Engineer: A lone tryptophan sits on a helix of our target, the Lj965 prophage protein, at a site that also takes in strands and loops. The binder is an antibody Fv, numbered sequentially along each chain.

The target sequence is: MMLRTNKSIAISGRSMVEDKQVATFNANIYEANASGGSDNINMIITDRDLYDKNKSAVRKDLQDFQAKVWSAQDEVMAENDEKTSES

The starting design is: VH: QVQLVESGGGVVRPGRSLRLSCAASGFTFFISNMNWVRQAPGKGLEWVAYIRLLGNIKYYRDSVKGRFTISRDDSKNTLYLQMNSLRTEDTAVYYCARGHAFVDKDTGQPVQTFVWGLGTTVTVSS VL: DIVMTQSPLSLSVTPGEPASISCRSSQSLLDSNGNNRLDWYLQKPGHSPQLLIYLASKRASGVPDRFSGSGSGTEYTLKISRVEAEDVGVYYCMQHLLARLTFGQGTKLEIK

The predicted pose of the binder on its target:
């Protein structure tokens, strides 16, 4: 009998203006993905009026969120390579 | 209410170029991931390209990489596919498609389902 | 890429009889929240595909209740309890776990 494992990471983020949420971001990272197109980022506007007044700040938050997703993907890929090379 | 209307298809010789457009309405375009999907005559569905919301990331199927460019103009609610160096195997109906958006917390909300456009026909022949 | 395999590829059904179509994925389609990221589409002759079932089991708005979806992980089934003439066309499963979408080969449903 052999244990087989798969790992996925869910990352969530929120774009805030003061103490009010303007948008949410979500991504799922899947361990076995080696091809481009695996990172899937989604966004929901939760306050349209605040978004309309803060578009550039929310866009920057999205870019920052994507950088974190990429960082997490790189960590997963690095862990996967180490597992393969340890035997 | 949600509508995706493609245009720009036609008949061209191999090696030529076409630009497809997709006019979107009835949903918030700029936060939607968008796709092109194609279907050769008598064949199945085949994903072609993806562009992330706000346009900062693009993915392509291998057979079109370097020849096709997906782009978007969020001020016009329009998706584009620039197709260069066309080949006969690119002959297909091309669909514009709105990608899913989830944060379904057990039916949480909101769920944005995948939506297909009407399609535009591209024929590449000598 | 996630490979999607449909069976059967062709189906001939007497009106009023049930039909069943299966779809298998090369890896689990469960996302980290527990959603099965699989849809079913019907493409009627001369039309673009139309959504029947999303997240494996949820009927899209306006889809008759004779259509049902089930399955989890790597194996999924679309069932039509009583086939009607308007159900003719090609049925596709599609995974959307990854941004690079992949489809089953299609199942052509015909009326005997």
């Amino acid at each position: 009998m052999m244990l087989r494992t798969n790992k996925s990471i869910a990352i969530s983020g929120r774009s805030m203006v003061e103490d009010k949420q303007v948008a949410t971001f979500n991504a799922n990272i899947y361990e076995a993905n080696a091809s481009g197109g695996s990172d899937n980022i989604n966004m929901i506007i939760t306050d349209r009026d605040l978004y309309d007044k803060n578009k550039s700040a929310v866009r920057k938050d999205l870019q920052d969120f994507q950088a974190k997703v990429w960082s997490a993907q790189d960590e997963v890929m690095a862990e996967n390579d180490e597992k393969t090379s340890e035997s | 209410q949600v509508q995706l209307v493609e245009s720009g298809g036609g008949v061209v010789r191999p090696g030529r170029s076409l630009r497809l457009s997709c006019a979107a309405s009835g949903f918030t375009f700029f936060i939607s991931n968008m796709n092109w999907v194609r279907q050769a005559p008598g064949k199945g569905l085949e994903w072609v390209a993806y562009i992330r919301l706000l346009g900062n990331i693009k993915y392509y199927r291998d057979s079109v990489k370097g020849r096709f460019t997906i782009s978007r103009d969020d001020s016009k609610n329009t998706l584009y596919l620039q197709m260069n160096s066309l080949r006969t195997e690119d002959t297909a109906v091309y669909y514009c498609a709105r990608g899913h958006a989830f944060v379904d917390k057990d039916t949480g909300q909101p769920v944005q389902t995948f939506v297909w456009g009407l399609g535009t026909t591209v024929t590449v022949s000598s | 890429d996630i490979v999607m395999t449909q069976s059967p590829l062709s189906l001939s059904v007497t009106p009023g009889e049930p039909a069943s179509i299966s779809c298998r994925s090369s890896q689990s389609l469960l996302d980290s929240n527990g959603n099965n990221r699989l849809d079913w589409y019907l493409q009627k002759p001369g039309h673009s595909p139309q959504l029947l079932i999303y997240l494996a089991s949820k009927r899209a708005s306006g889809v008759p209740d004779r259509f049902s979806g089930s399955g989890s992980g790597t194996e999924y089934t679309l069932k039509i309890s009583r086939v009607e003439a308007e159900d003719v066309g090609v049925y596709y499963c599609m995974q959307h776990l990854l941004a690079r979408l992949t489809f089953g080969q299609g199942t052509k449903l015909e009326i005997k």

Analyst: Every structure and outcome here is computed, and none has been tested in the laboratory. Each candidate is compared with the incumbent, the best design so far. Initially that is the starting design, which has no reliable placement on the target.

Engineer: What happens with heavy-chain isoleucine 31 to leucine, in CDR-H1?

Analyst: Predicted affinity is lower. The change only moves a side-chain branch, but neither version is placed reliably, so contacts cannot explain the loss.

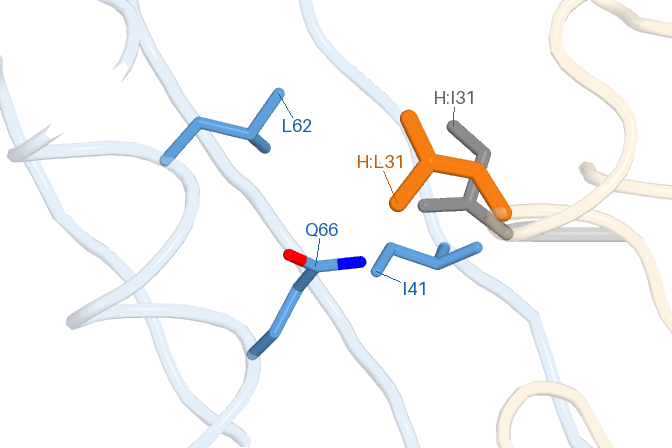
Heavy-chain isoleucine 31 (gray) to leucine (orange), with the old binder laid onto the new pose and target Ile41, Leu62 and Gln66 in blue. Each close-up shows one of several predicted models, with close polar atoms joined by dashes; the description keeps to bonds found in a majority of the models.

Engineer: And heavy-chain phenylalanine 102 to glutamine, in CDR-H3?

Analyst: The prediction is about level. Trading an aromatic ring for a polar amide leaves the pose unresolved, and phenylalanine stays.

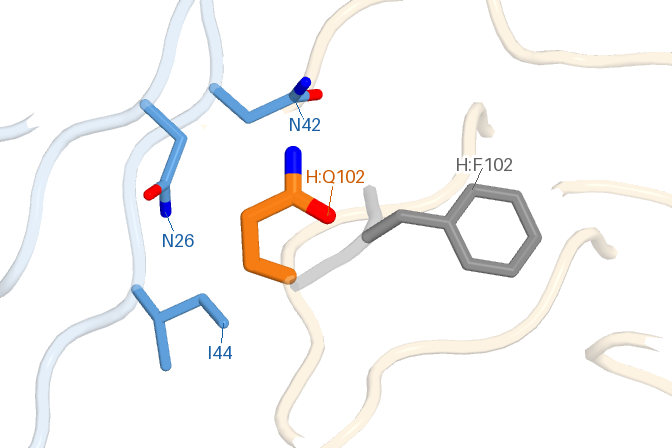
Heavy-chain phenylalanine 102 to glutamine, with target Asn26, Asn42 and Ile44.

Engineer: What about its neighbour, heavy-chain valine 103 to serine?

Analyst: That candidate comes out behind in the prediction. Serine is smaller and more polar, but without a trustworthy pose for either design, the cause is unclear.

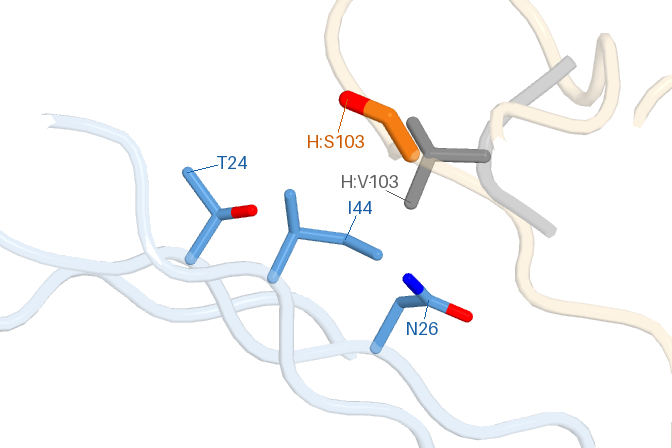
Heavy-chain valine 103 to serine, with target Thr24, Asn26 and Ile44.

Engineer: How does light-chain serine 32 to proline fare, in CDR-L1?

Analyst: Predicted affinity is much higher, and this becomes the incumbent. A definite pose emerges, with the proline resting against Ser8, Ile9, Ala10, Asn28 and Tyr30 on the target's strands. Its ring probably supplies a compact nonpolar surface while stiffening the loop.

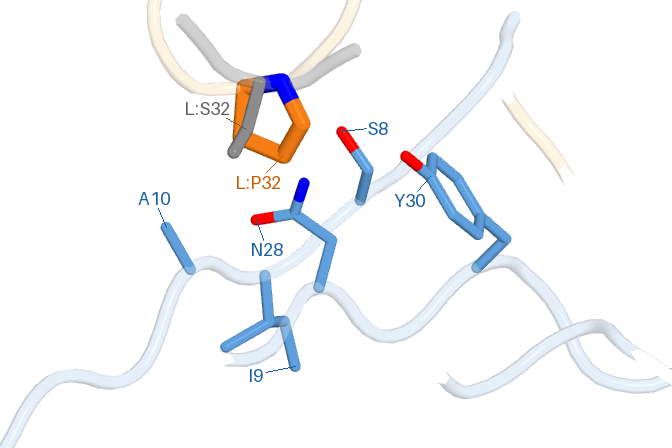
Light-chain serine 32 to proline, with target Ser8, Ile9, Ala10, Asn28 and Tyr30.

Engineer: What about heavy-chain arginine 52 to asparagine, in CDR-H2?

Analyst: It comes out ahead in the prediction and is carried forward. Arginine forms a salt bridge with target Asp39, hydrogen-bonds to its backbone and lies against target Ile41, whereas asparagine only grazes target Gln66. Those losses do not explain a gain, though the bulky arginine may be costly to accommodate.

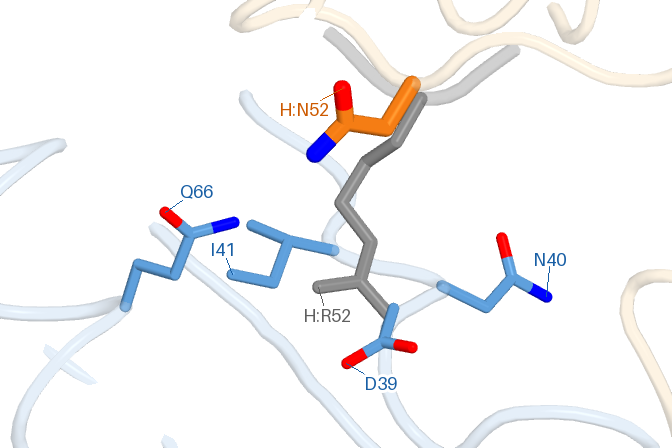
Heavy-chain arginine 52 to asparagine, with target Asp39, Asn40, Ile41 and Gln66.

Engineer: And heavy-chain isoleucine 57 to threonine, in the same loop?

Analyst: Predicted affinity hardly moves, so isoleucine stays. It leans on target Asp39 and Trp70, while threonine just brushes target Gln66. A new backbone hydrogen bond between light-chain Ala99 and target Gly37 may offset the lost packing.

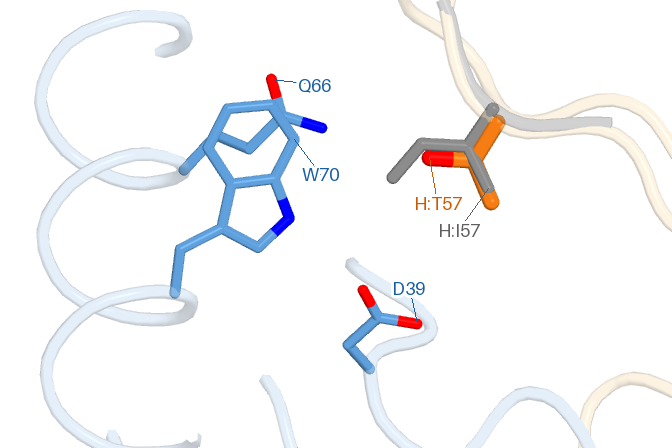
Heavy-chain isoleucine 57 to threonine, with target Asp39, Gln66 and Trp70.

Engineer: What does heavy-chain tyrosine 50 to serine do, also in CDR-H2?

Analyst: It roughly ties in the prediction and is not kept. Tyrosine's hydrogen bond to the backbone of target Asp39 disappears, serine finds no lasting partner, and heavy-chain Asn56 loses its bond to target Gln66. In possible compensation, heavy-chain Asn33 settles against target Asn40, heavy-chain Tyr59 hydrogen-bonds to target Ser38, and light-chain Arg37 forms a salt bridge with target Asp39.

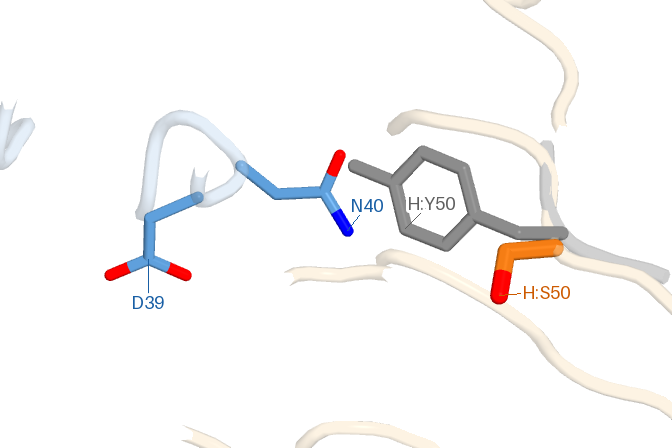
Heavy-chain tyrosine 50 to serine, with target Asp39 and Asn40.

Engineer: And heavy-chain leucine 54 to valine, in that loop too?

Analyst: This one falls behind in the prediction. Leucine lies across the target's helical Leu62, Gln63 and Gln66, and valine loses Gln63. The shorter side chain seems to lack the reach.

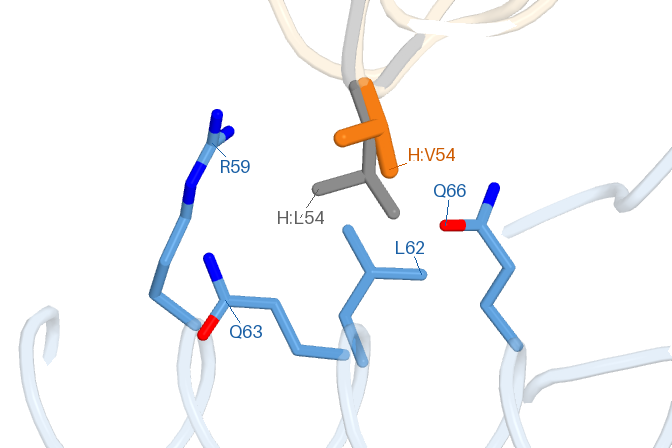
Heavy-chain leucine 54 to valine, with target Arg59, Leu62, Gln63 and Gln66.

Engineer: How about heavy-chain isoleucine 57 to leucine?

Analyst: Predicted affinity is similar, and the incumbent stands. Leucine keeps the contact with target Asp39 but gives up Trp70. Together with the threonine result, that suggests touching the tryptophan is dispensable.

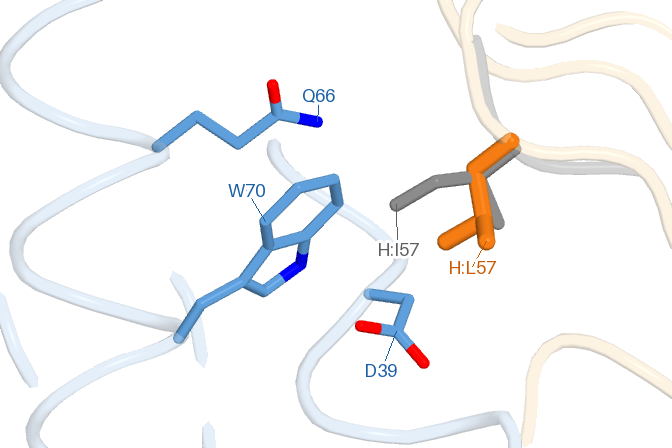
Heavy-chain isoleucine 57 to leucine, with target Asp39, Gln66 and Trp70.

Engineer: What comes of heavy-chain asparagine 33 to phenylalanine, in CDR-H1?

Analyst: Predicted affinity drops. Asparagine hydrogen-bonds to target Asn40, Asn42 and the backbone of Ile41, while the ring merely skims those asparagines. Heavy-chain Gln112 gains packing and a hydrogen bond with target Asn42, apparently too little to replace an amide that both donates and accepts hydrogen bonds.

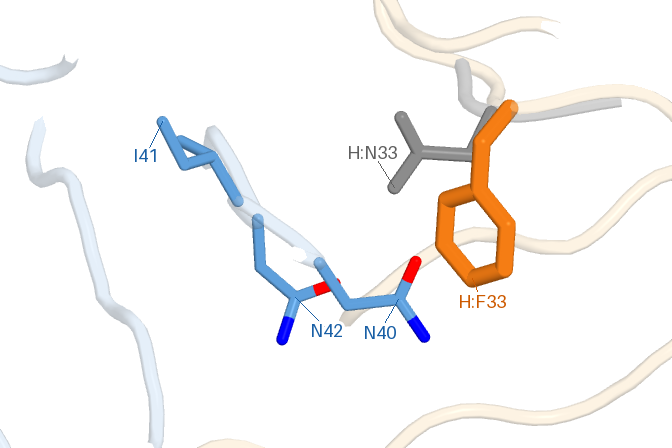
Heavy-chain asparagine 33 to phenylalanine, with target Asn40, Ile41 and Asn42.

Engineer: And light-chain aspartate 31 to glutamate, in CDR-L1?

Analyst: The two are about even in the prediction, so aspartate remains. It makes glancing contact with target Asn28 and Tyr30, and the longer glutamate reaches Asn28 with a hydrogen bond. However, light-chain Pro32 loses contact with target Ile9, which may cancel the benefit.

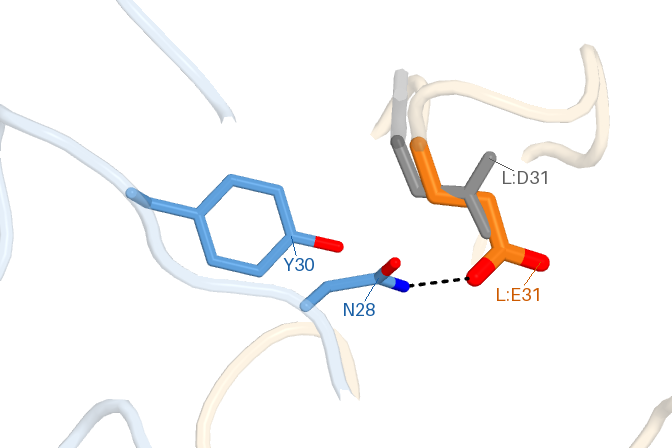
Light-chain aspartate 31 to glutamate, with target Asn28 and Tyr30.

Engineer: What about heavy-chain aspartate 106 to glutamate, in CDR-H3?

Analyst: Predicted affinity is essentially unchanged, and the change is set aside. Neither residue has a persistent contact with the target, so the extra length presumably has nothing to act on.

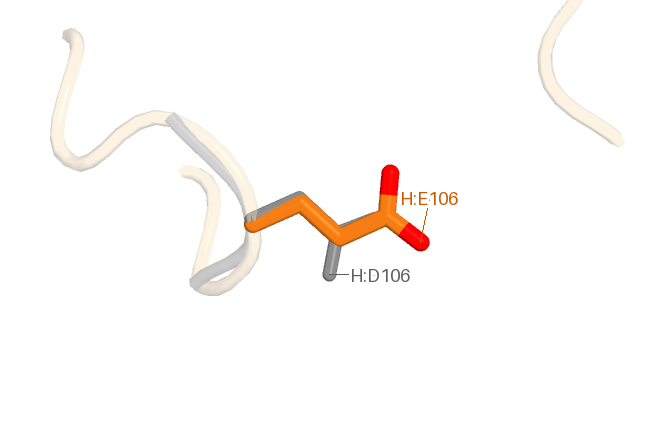
Heavy-chain aspartate 106 to glutamate, with no target residue near enough to draw.

Engineer: How does heavy-chain asparagine 33 to glycine compare?

Analyst: It trails the incumbent in the prediction. Glycine loses the hydrogen bonds to target Asn40, Ile41 and Asn42, and heavy-chain Thr28 loses its bond to target Arg48. In exchange, heavy-chain Tyr59 meets target Ser35 and heavy-chain Gln112 bonds to target Asn42. Since both a larger and a smaller residue fall behind, asparagine's hydrogen bonding is probably what matters.

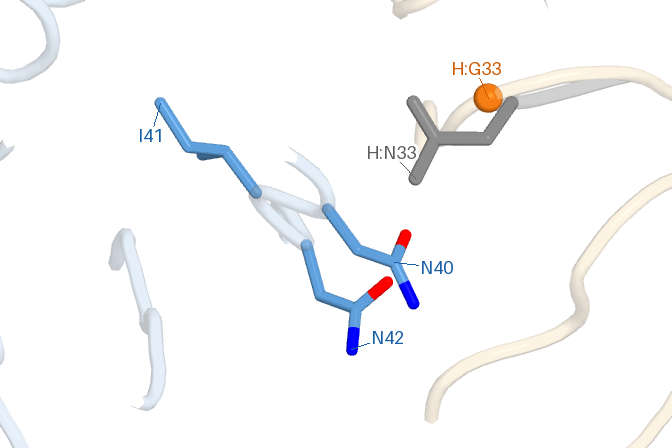
Heavy-chain asparagine 33 to glycine, with target Asn40, Ile41 and Asn42.

Engineer: And heavy-chain leucine 54 to serine?

Analyst: Predicted affinity is far lower. Leucine covers target Leu62, Gln63 and Gln66, but with serine the binder can no longer be placed reliably. Taken with valine's milder loss, this suggests the helix needs both reach and nonpolar bulk from this position.

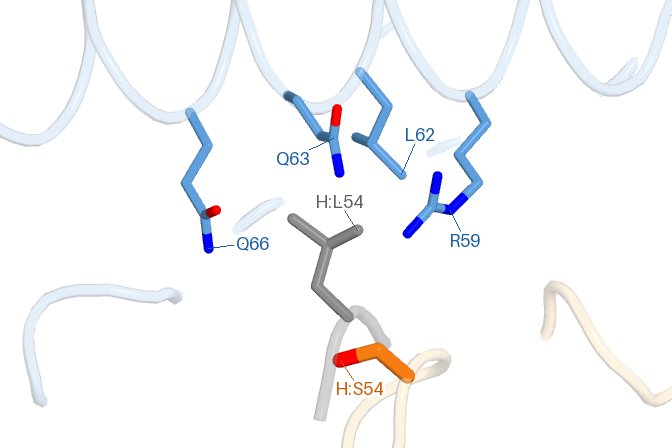
Heavy-chain leucine 54 to serine, with target Arg59, Leu62, Gln63 and Gln66.

Engineer: What happens with light-chain alanine 99 to threonine, in CDR-L3?

Analyst: The prediction shows little difference, and alanine stays. Threonine preserves the backbone-to-backbone hydrogen bond with target Gly36, and bonds to the backbone of target Gly37 through both its own backbone and its hydroxyl. Those additions may only repay the cost of displacing water.

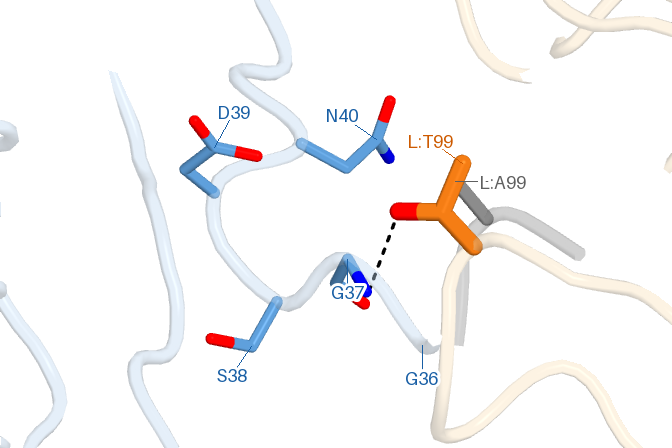
Light-chain alanine 99 to threonine, with target Gly36, Gly37, Ser38, Asp39 and Asn40.

Engineer: How about heavy-chain phenylalanine 30 to aspartate, in CDR-H1?

Analyst: Predicted affinity is higher, making this the incumbent. Phenylalanine simply rests against target Tyr51. Aspartate hydrogen-bonds to that tyrosine and forms salt bridges with target Lys55 and Arg59, also engaging Arg59 through packing and a backbone hydrogen bond. Heavy-chain Leu53 gains contact with target Met43 and its own backbone bond to target Arg59. A negative charge appears to suit this basic patch.

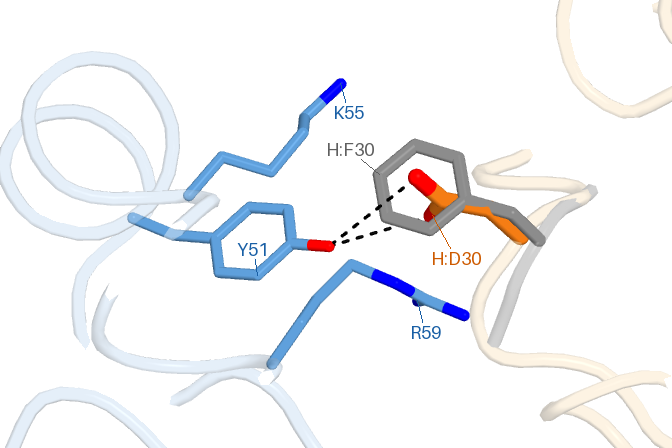
Heavy-chain phenylalanine 30 to aspartate, with target Tyr51, Lys55 and Arg59.

Engineer: And heavy-chain alanine 101 to proline, in CDR-H3?

Analyst: It comes out behind in the prediction. Alanine fits against target Asn42 and Ile44, while proline retains only a faint contact with Asn42. The ring may force a backbone shape that fits this strand poorly.

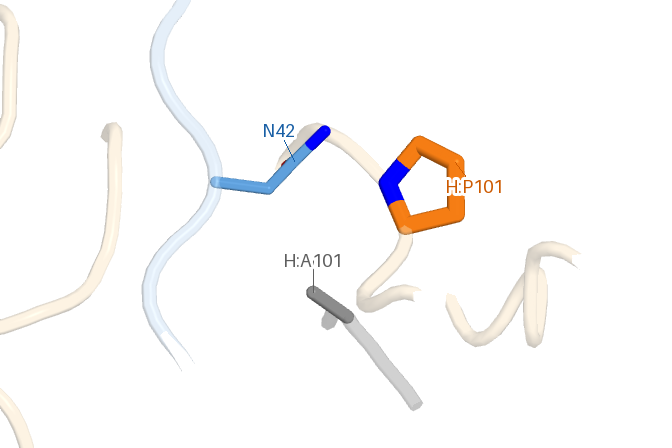
Heavy-chain alanine 101 to proline, with the old binder laid onto the new pose and target Asn42 drawn.

Engineer: Which design is best overall?

Analyst: The one combining light-chain serine 32 to proline, heavy-chain arginine 52 to asparagine and heavy-chain phenylalanine 30 to aspartate. Its predicted affinity is far higher than the starting design's, and its interface is modelled with confidence.

Its sequence is: VH: QVQLVESGGGVVRPGRSLRLSCAASGFTFDISNMNWVRQAPGKGLEWVAYINLLGNIKYYRDSVKGRFTISRDDSKNTLYLQMNSLRTEDTAVYYCARGHAFVDKDTGQPVQTFVWGLGTTVTVSS VL: DIVMTQSPLSLSVTPGEPASISCRSSQSLLDPNGNNRLDWYLQKPGHSPQLLIYLASKRASGVPDRFSGSGSGTEYTLKISRVEAEDVGVYYCMQHLLARLTFGQGTKLEIK

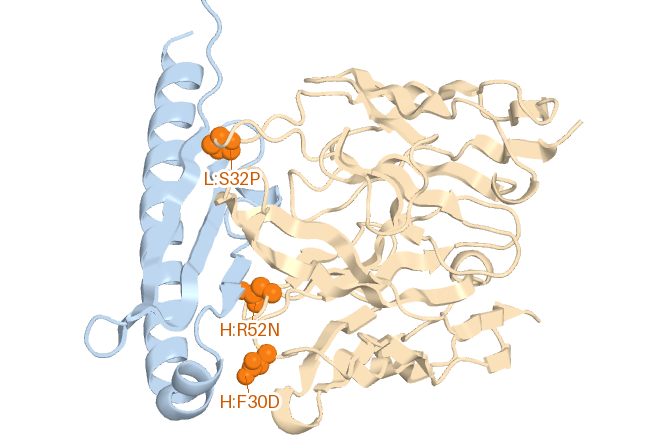
The whole final complex, with the target pale blue, the binder pale orange and side chains that differ from the start as orange spheres.

Engineer: So what does this target want from a binder?

Analyst: Against the target's strands, the predictions favor proline at light-chain 32, beside target Tyr30, and alanine over proline at heavy-chain 101. Along the helices, they favor aspartate at heavy-chain 30, facing target Lys55 and Arg59, and a nonpolar side chain with leucine's reach at heavy-chain 54. At heavy-chain 33 they favor an amide that hydrogen-bonds along target Asn40 to Asn42. Nonpolar packing rounds out the modelled interface, with heavy-chain Ile31 and Leu53 around target Met43, and light-chain Leu97 and Leu98 on target Tyr30.

On the heavy chain, the predictions argue against arginine at 52, leucine at 31, serine at 103, shortening Leu54 or removing the amide of Asn33. The changes tried at heavy-chain 50, 57 and 106 and light-chain 31 and 99 make little difference, so an extra hydrogen bond alone is no assurance of higher predicted affinity.